Designing a small helical binder for a CMD domain protein

The target is a CMD domain protein from Alphaproteobacteria: MDIVDTTTLKAAGIDDYLSVNSFLQKRENIFNLTQKAQEAVLCPKEYGAYNHELRHAIAARICLLNDDQIAADHYSFNAGIYRDLMDPGNTGHDFDLGHVLNFIDKVATRPRDVTEEDIKTLQKAGVKDPDIVRLAELNSFMAYQIRLIAGLRLLKGFES

The starting binder has this sequence: MKELLKKLIDDFDERMEDYIKIIKYLESKIDYDSDEVFEVLEKNPKYGIELLKDMLEKIEKKEQ

Computed backbone of the complex, before any changes:
């Protein structure tokens, strides 16, 4: 896979060969590994409680919580019937996802405030333990990718 | 721009530590077997942070 086709570089606006200099090309494994992680968290074969479309909606929501409209739009494209959940003001009531989205939003914006009580709340609501981990993994990946994209946008601005 | 990149790197480093703590806490409490995703998540922050630090170093060298 050409690194210009990765979500990370596309969202950073580094989407042609003139934009990919030797600095980035020498580090192509970073973009390829990030894309593999993206596929693992958004399109797993065993999705548990959160199918691929819901995962994309949640990813877009996390992007908007981090003020990244470009990345949010990218992920919303595959959100299917869940697209409206990308809006952080949407409580997820219509899908019985209020407890899930509360956890997603807290981890995305206040990870230091996450406690055992947050985990217990999900468990009491009937979320299975593997599905709790899946939410934390999705949040953690998105936090990583969003910050990498932001750094890459600064790189593009510096070299223009 | 150099100051913005420096702040972003610090935030990146601090936030990824917070997220790794959450995942490790869950691993300690939950019988979890998702090795492929977790392996990638543990390693990717280091590589991304190193790329941005290398970029900062290149910018500082150019200013000499």
């Amino acid at each position: 896979m050409d690194i210009v086709d990765t979500t990370t570089l596309k969202a950073a606006g580094i989407d042609d060969y003139l934009s990919v200099n030797s600095f980035l090309q020498k580090r192509e494994n970073i973009f390829n590994l990030t894309q593999k992680a993206q596929e693992a968290v958004l399109c797993p074969k065993e999705y548990g409680a959160y199918n691929h479309e819901l995962r994309h909606a949640i990813a877009a929501r996390i992007c908007l919580l981090n003020d990244d409209q470009i990345a949010a739009d990218h992920y919303s494209f595959n959100a299917g019937i869940y697209r409206d959940l990308m809006d952080p003001g949407n409580t997820g009531h219509d899908f019985d996802l209020g407890h899930v989205l509360n956890f997603i939003d807290k981890v995305a914006t206040r990870p230091r405030d996450v406690t055992e009580e947050d985990i217990k709340t999900l468990q009491k609501a009937g979320v299975k333990d593997p599905d709790i981990v899946r939410l934390a993994e999705l949040n953690s990946f998105m936090a990583y990718q969003i910050r990498l994209i932001a750094g890459l946008r600064l790189l593009k601005g510096f070299e223009s | 721009m150099k100051e913005l990149l420096k702040k972003l790197i610090d935030d990146f480093d601090e936030r990824m530590e917070d997220y790794i703590k959450i995942i490790k806490y869950l691993e300690s409490k939950i019988d979890y077997d998702s090795d492929e995703v977790f392996e990638v998540l543990e390693k990717n922050p280091k590589y991304g942070i190193e790329l941005l630090k290398d970029m900062l170093e290149k910018i500082e060298k150019k200013e000499q």

Every structure and binding effect here is inferred by computation, not observed in an experiment.

With the starting binder as the reference, changing proline 45 to alanine raises predicted affinity. The proline rests against target Tyr144, which the alanine hardly reaches. Added contact is thus an unlikely explanation; more probably, the binder's second helix benefits from alanine's ease in forming helices. This mutant becomes the reference.

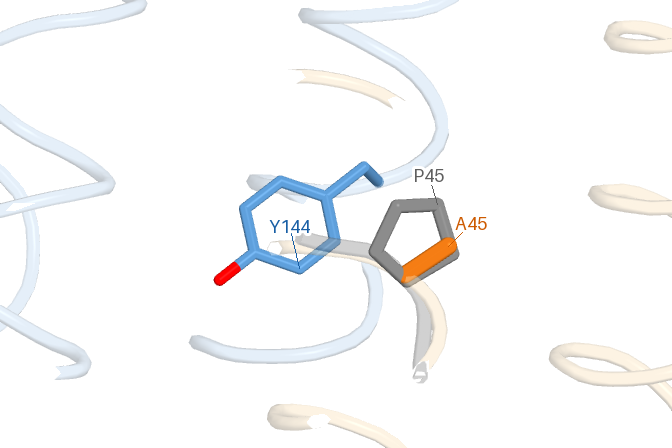
Proline 45 to alanine beside target Tyr144, with the old side chain gray, the new one orange and the target blue. These views use one predicted model apiece and draw its polar contacts as dashes; the description keeps to bonds found in a majority of the models.

Where we change leucine 8 to phenylalanine, leucine 52 to glutamate and isoleucine 59 to alanine, predicted affinity falls steeply. The original residues lie against target Arg147 and Ala150, Gly151, and Phe158, respectively. The mutant cannot be placed on the target with confidence, so we have no new contacts to inspect and cannot single out a cause.

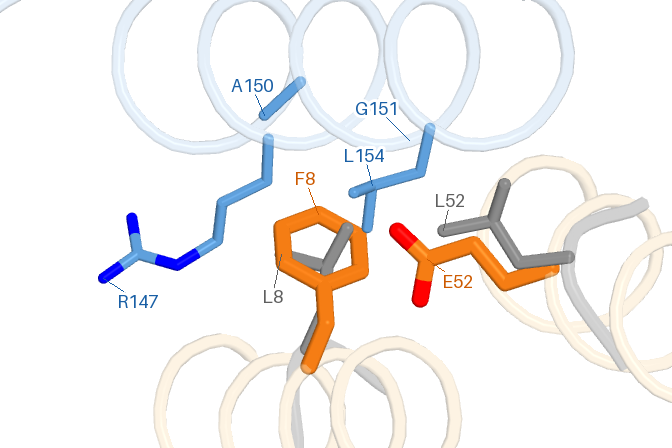
Leucine 8 to phenylalanine and leucine 52 to glutamate, with target Arg147, Ala150, Gly151 and Leu154.

The phenylalanine 12 to aspartate mutant should bind far less avidly than the reference. From the binder's first helix, the ring covers target Tyr144, Arg147 and Leu148. Aspartate keeps only Arg147 and forms no salt bridge with it. We have probably traded valuable hydrophobic burial for a poorly accommodated charge.

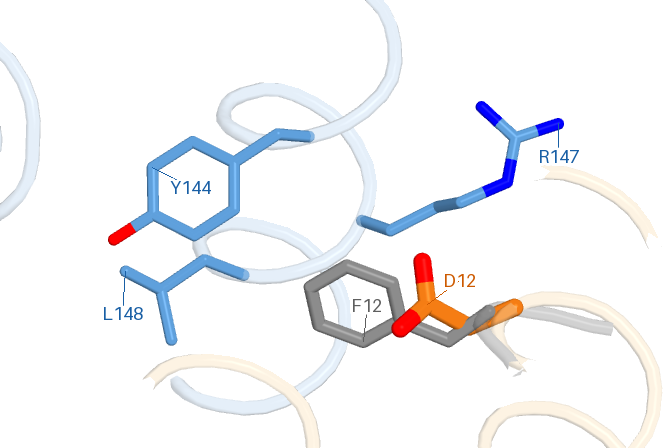
Phenylalanine 12 to aspartate, with target Tyr144, Arg147 and Leu148.

Engagement of the target by the leucine 51 to lysine mutant is predicted to stay about the same. This second-helix leucine meets target Phe23, Arg27 and Ile30, while lysine retains just Phe23. Its long hydrocarbon stem may partly stand in for leucine. With no clear gain, we keep the leucine.

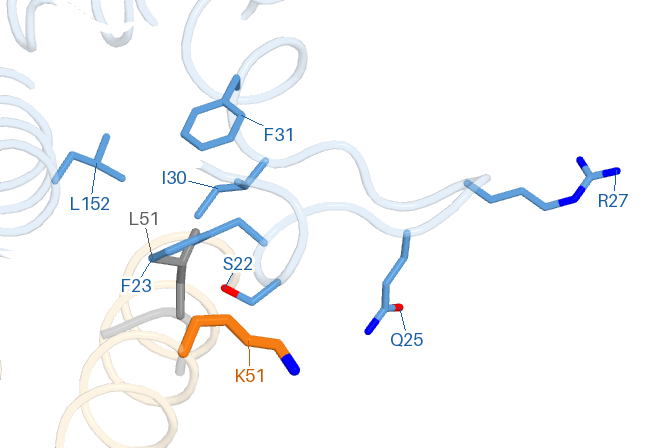
Leucine 51 to lysine, with target residues including Phe23, Arg27 and Ile30.

If the binder's tyrosine 19 changes to glutamine, the complex is expected to be more stable. Tyrosine hydrogen-bonds to the target backbone at Val107 and Ala108 and touches Val107, Pro111, Ser140 and Ala143. Glutamine keeps the Val107 bond and the Ser140 and Ala143 contacts, while binder Ile22 now reaches Val107. A slimmer polar side chain may let the helix settle more comfortably. We carry this change forward.

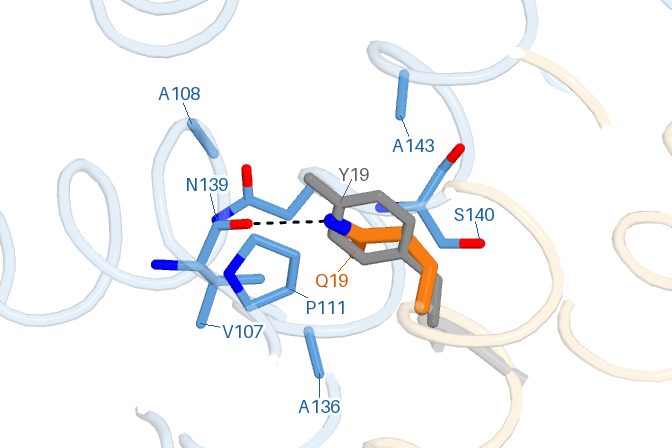
Tyrosine 19 to glutamine, with target residues including Val107, Ala108, Ser140 and Ala143.

Against this new reference, changing glutamate 14 to lysine, leucine 52 to aspartate and lysine 58 to glutamate sharply lowers predicted affinity. Position 14 loses its salt bridge to target Arg112, and Glu58 lies against target Phe23 and Leu155. Asp52 gives up target Gly151 to pair with Arg147, which loses its bridge to binder Asp11. The new salt bridge may merely displace an old one, though the three effects cannot be separated.

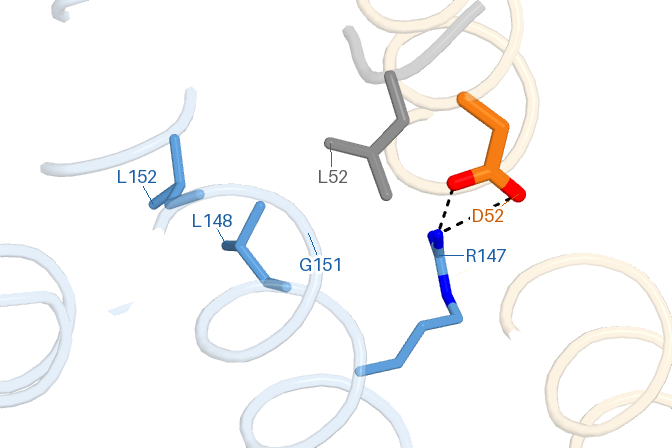
Leucine 52 to aspartate, with target Arg147, Leu148, Gly151 and Leu152.

Where we change leucine 4 to serine, leucine 8 to glutamine and leucine 51 to phenylalanine, predicted affinity slips. Yet Ser4 sits closer to target Leu154, Gln8 hydrogen-bonds to the backbone of target Arg147, and Phe51 exchanges target Phe23 for Leu24, Leu152 and Leu155. These contacts do not explain the decline, although replacing two leucines with polar residues may cost hydrophobic burial.

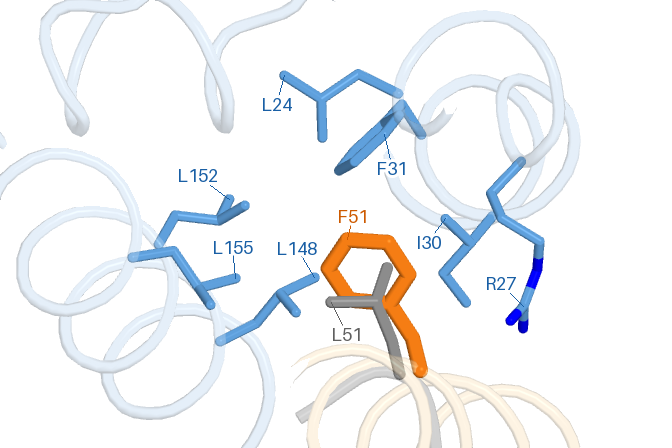
Leucine 51 to phenylalanine, with target residues including Leu24, Phe31, Leu152 and Leu155.

The asparagine 44 to aspartate mutant should bind less avidly than the reference. Both side chains, on the second helix, touch target Leu33 and Tyr144. Since their shapes are so alike, the likely cost is holding a charge against a largely nonpolar patch.

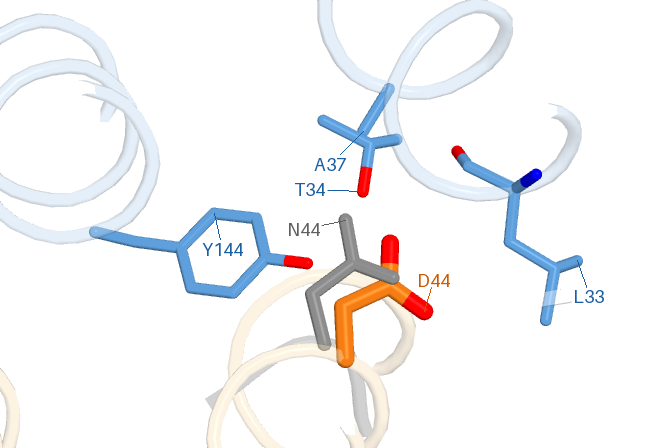
Asparagine 44 to aspartate, with target Leu33, Thr34, Ala37 and Tyr144.

Engagement of the target by the leucine 51 to alanine mutant is predicted to weaken. In the current reference, leucine contacts target Phe23, Arg27 and Phe31; alanine only grazes Leu24 and Arg27. Binder Asp54 also loses touch with Phe23. Since lysine is tolerated here, the position seems to need some side-chain length, which a methyl group cannot supply.

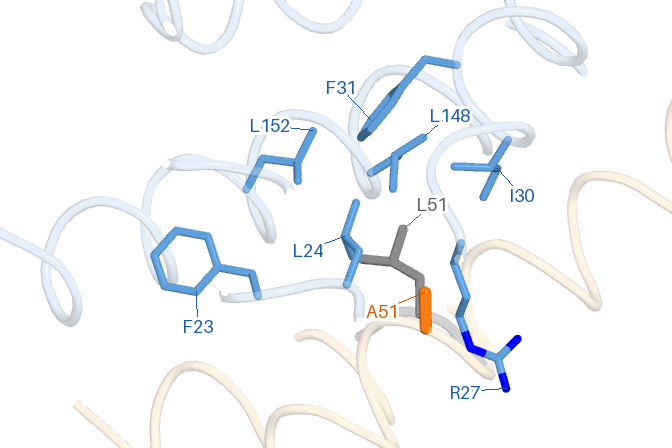
Leucine 51 to alanine, with target residues including Phe23, Leu24, Arg27 and Phe31.

If asparagine 44 changes to arginine, the complex is expected to be less stable. Arginine keeps target Tyr144 but swaps Leu33 for Ala37, which binder Val40 no longer reaches. Binder Ile23 and Leu41 also lose target Glu137. Taken with the aspartate result, this suggests that a compact, neutral residue suits the site better than either charge.

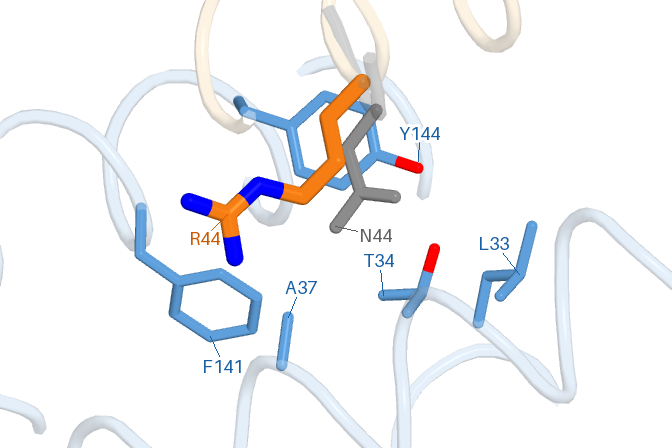
Asparagine 44 to arginine, with target residues including Leu33, Ala37 and Tyr144.

Relative to the reference, changing isoleucine 30 to tryptophan, glycine 48 to alanine and leucine 52 to arginine greatly lowers predicted affinity. Ile30, in the binder's connecting loop, touches target Asp129 and Val133; Gly48 skims target Tyr144 and Leu148; and Leu52 faces target Gly151. No reliable bound arrangement emerges for the mutant. All three replacements are larger, so crowding is plausible, as is a cost from the new charge.

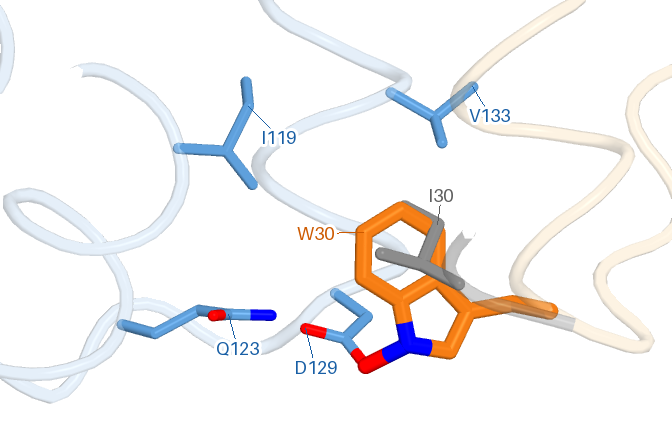
Isoleucine 30 to tryptophan, with target Ile119, Gln123, Asp129 and Val133.

Where we change isoleucine 30 to arginine, valine 40 to methionine and isoleucine 59 to valine, predicted affinity climbs. Arg30 leaves target Val133 and forms a salt bridge with Asp129. The longer Met40 extends beyond target Ala37 to Lys36 and Ala40, while Val59 keeps target Phe158. Charge pairing and broader packing could both help, but neither is tested alone. All three changes enter the reference.

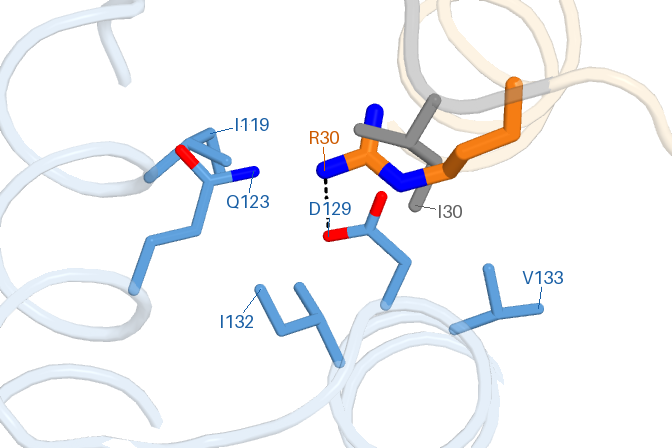
Isoleucine 30 to arginine, with target residues including Asp129 and Val133.

The lysine 58 to tyrosine mutant should bind about as well as the reference. Near the end of the second helix, lysine lies along target Phe23 and Leu155 and forms a salt bridge with Glu159. Tyrosine keeps those neighbors, adds Phe158 and hydrogen-bonds to Glu159 instead. The extra packing may offset the lost charge pair, and we keep lysine.

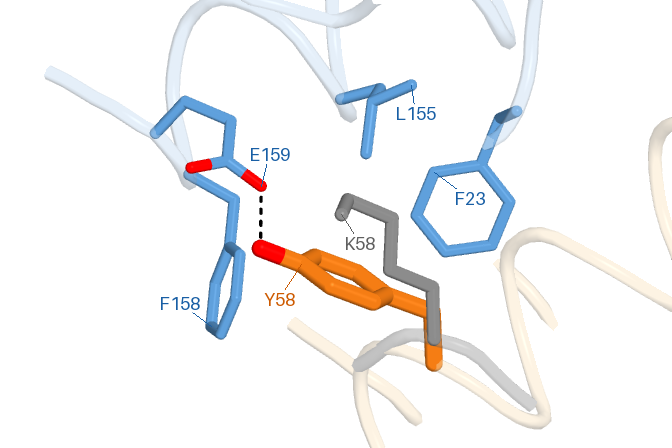
Lysine 58 to tyrosine, with target Phe23, Leu155, Phe158 and Glu159.

Engagement of the target by the valine 37 to isoleucine mutant is predicted to remain much the same. Early in the second helix, valine touches target Glu137, and isoleucine also reaches Ala40. One more carbon apparently adds little, so valine stays.

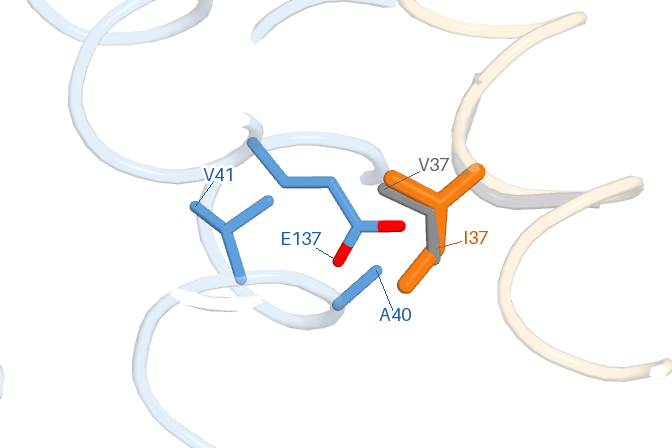
Valine 37 to isoleucine, with target Ala40, Val41 and Glu137.

If aspartate 35 changes to lysine, the complex is expected to be about as stable as before. Neither residue makes lasting contact with the target from this loop position, which probably explains why reversing the charge matters so little. Binder Arg30 gains a salt bridge to target Glu116 without evident benefit, and the reference stands.

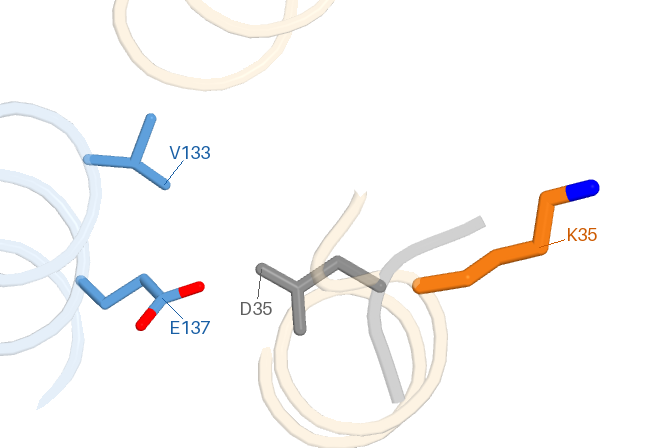
Aspartate 35 to lysine, with target Val133 and Glu137.

Compared with the reference, changing leucine 4 to histidine leaves predicted affinity near baseline. Both residues touch target Leu154 from the start of the first helix. This peripheral contact seems able to accept a more polar ring, but we have no reason to adopt it.

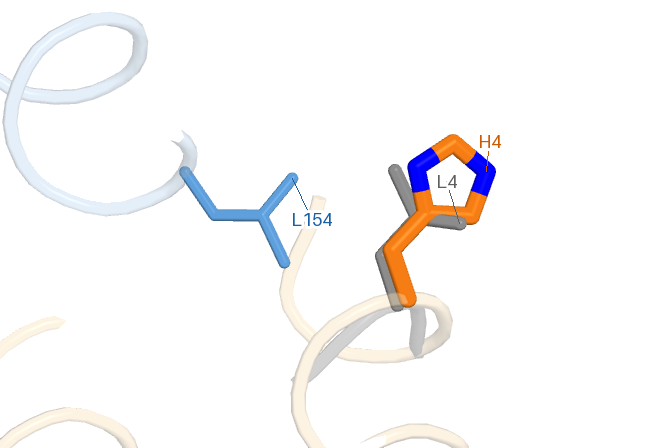
Leucine 4 to histidine, with target Leu154.

Where we change valine 37 to isoleucine, tyrosine 47 to aspartate and lysine 58 to tyrosine, predicted affinity is roughly preserved. Ile37 stays on target Glu137, and Tyr58 again adds target Phe158 and a hydrogen bond to Glu159. Position 47 keeps target Ile30 but loses Leu33. Because the other two changes are each neutral alone, the ring at 47 appears dispensable in this setting. The reference stays.

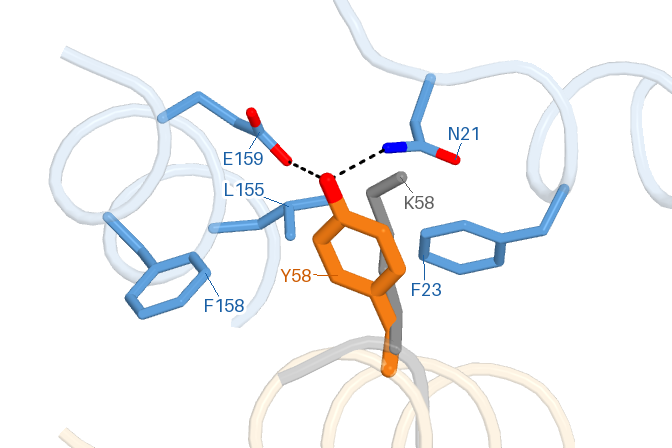
Lysine 58 to tyrosine, with target Asn21, Phe23, Leu155, Phe158 and Glu159.

The best design overall combines proline 45 to alanine, tyrosine 19 to glutamine, isoleucine 30 to arginine, valine 40 to methionine and isoleucine 59 to valine. It is predicted to bind far better than the starting binder, through a confidently modelled interface.

Its sequence is: MKELLKKLIDDFDERMEDQIKIIKYLESKRDYDSDEVFEMLEKNAKYGIELLKDMLEKVEKKEQ

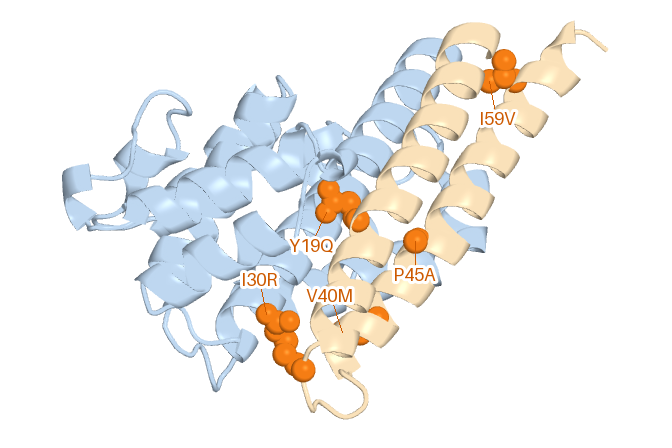
The final complex, with the target pale blue, the binder pale orange and the side chains that differ from the start as orange spheres.

So what does this target want? The predictions favor a hydrophobic center, with binder Phe12 against target Tyr144 and Arg147, and a side chain of at least leucine's reach at 51, beside target Phe23. They favor a slim hydrogen-bond donor at 19 for the backbone of target Val107, a compact neutral residue at 44, and alanine over proline at 45.

Around that center, the favored design pairs charges: binder Asp11 with target Arg147, Glu14 and Asp18 with target Arg112, Arg30 with target Asp129, and Asp54 with target Arg27. Arg30, Met40 and Val59 are supported only as a group. Binder positions 4, 35, 37, 47 and 58 tolerate some variation.

The predictions argue against aspartate at 12, either charge at 44, and trimming 51 to alanine. They also favor keeping the leucines at 8 and 52, with the caveat that these were only replaced alongside other changes. Every mutant with a charge at 52, opposite target Gly151, is predicted to bind far worse, so that position is best left nonpolar.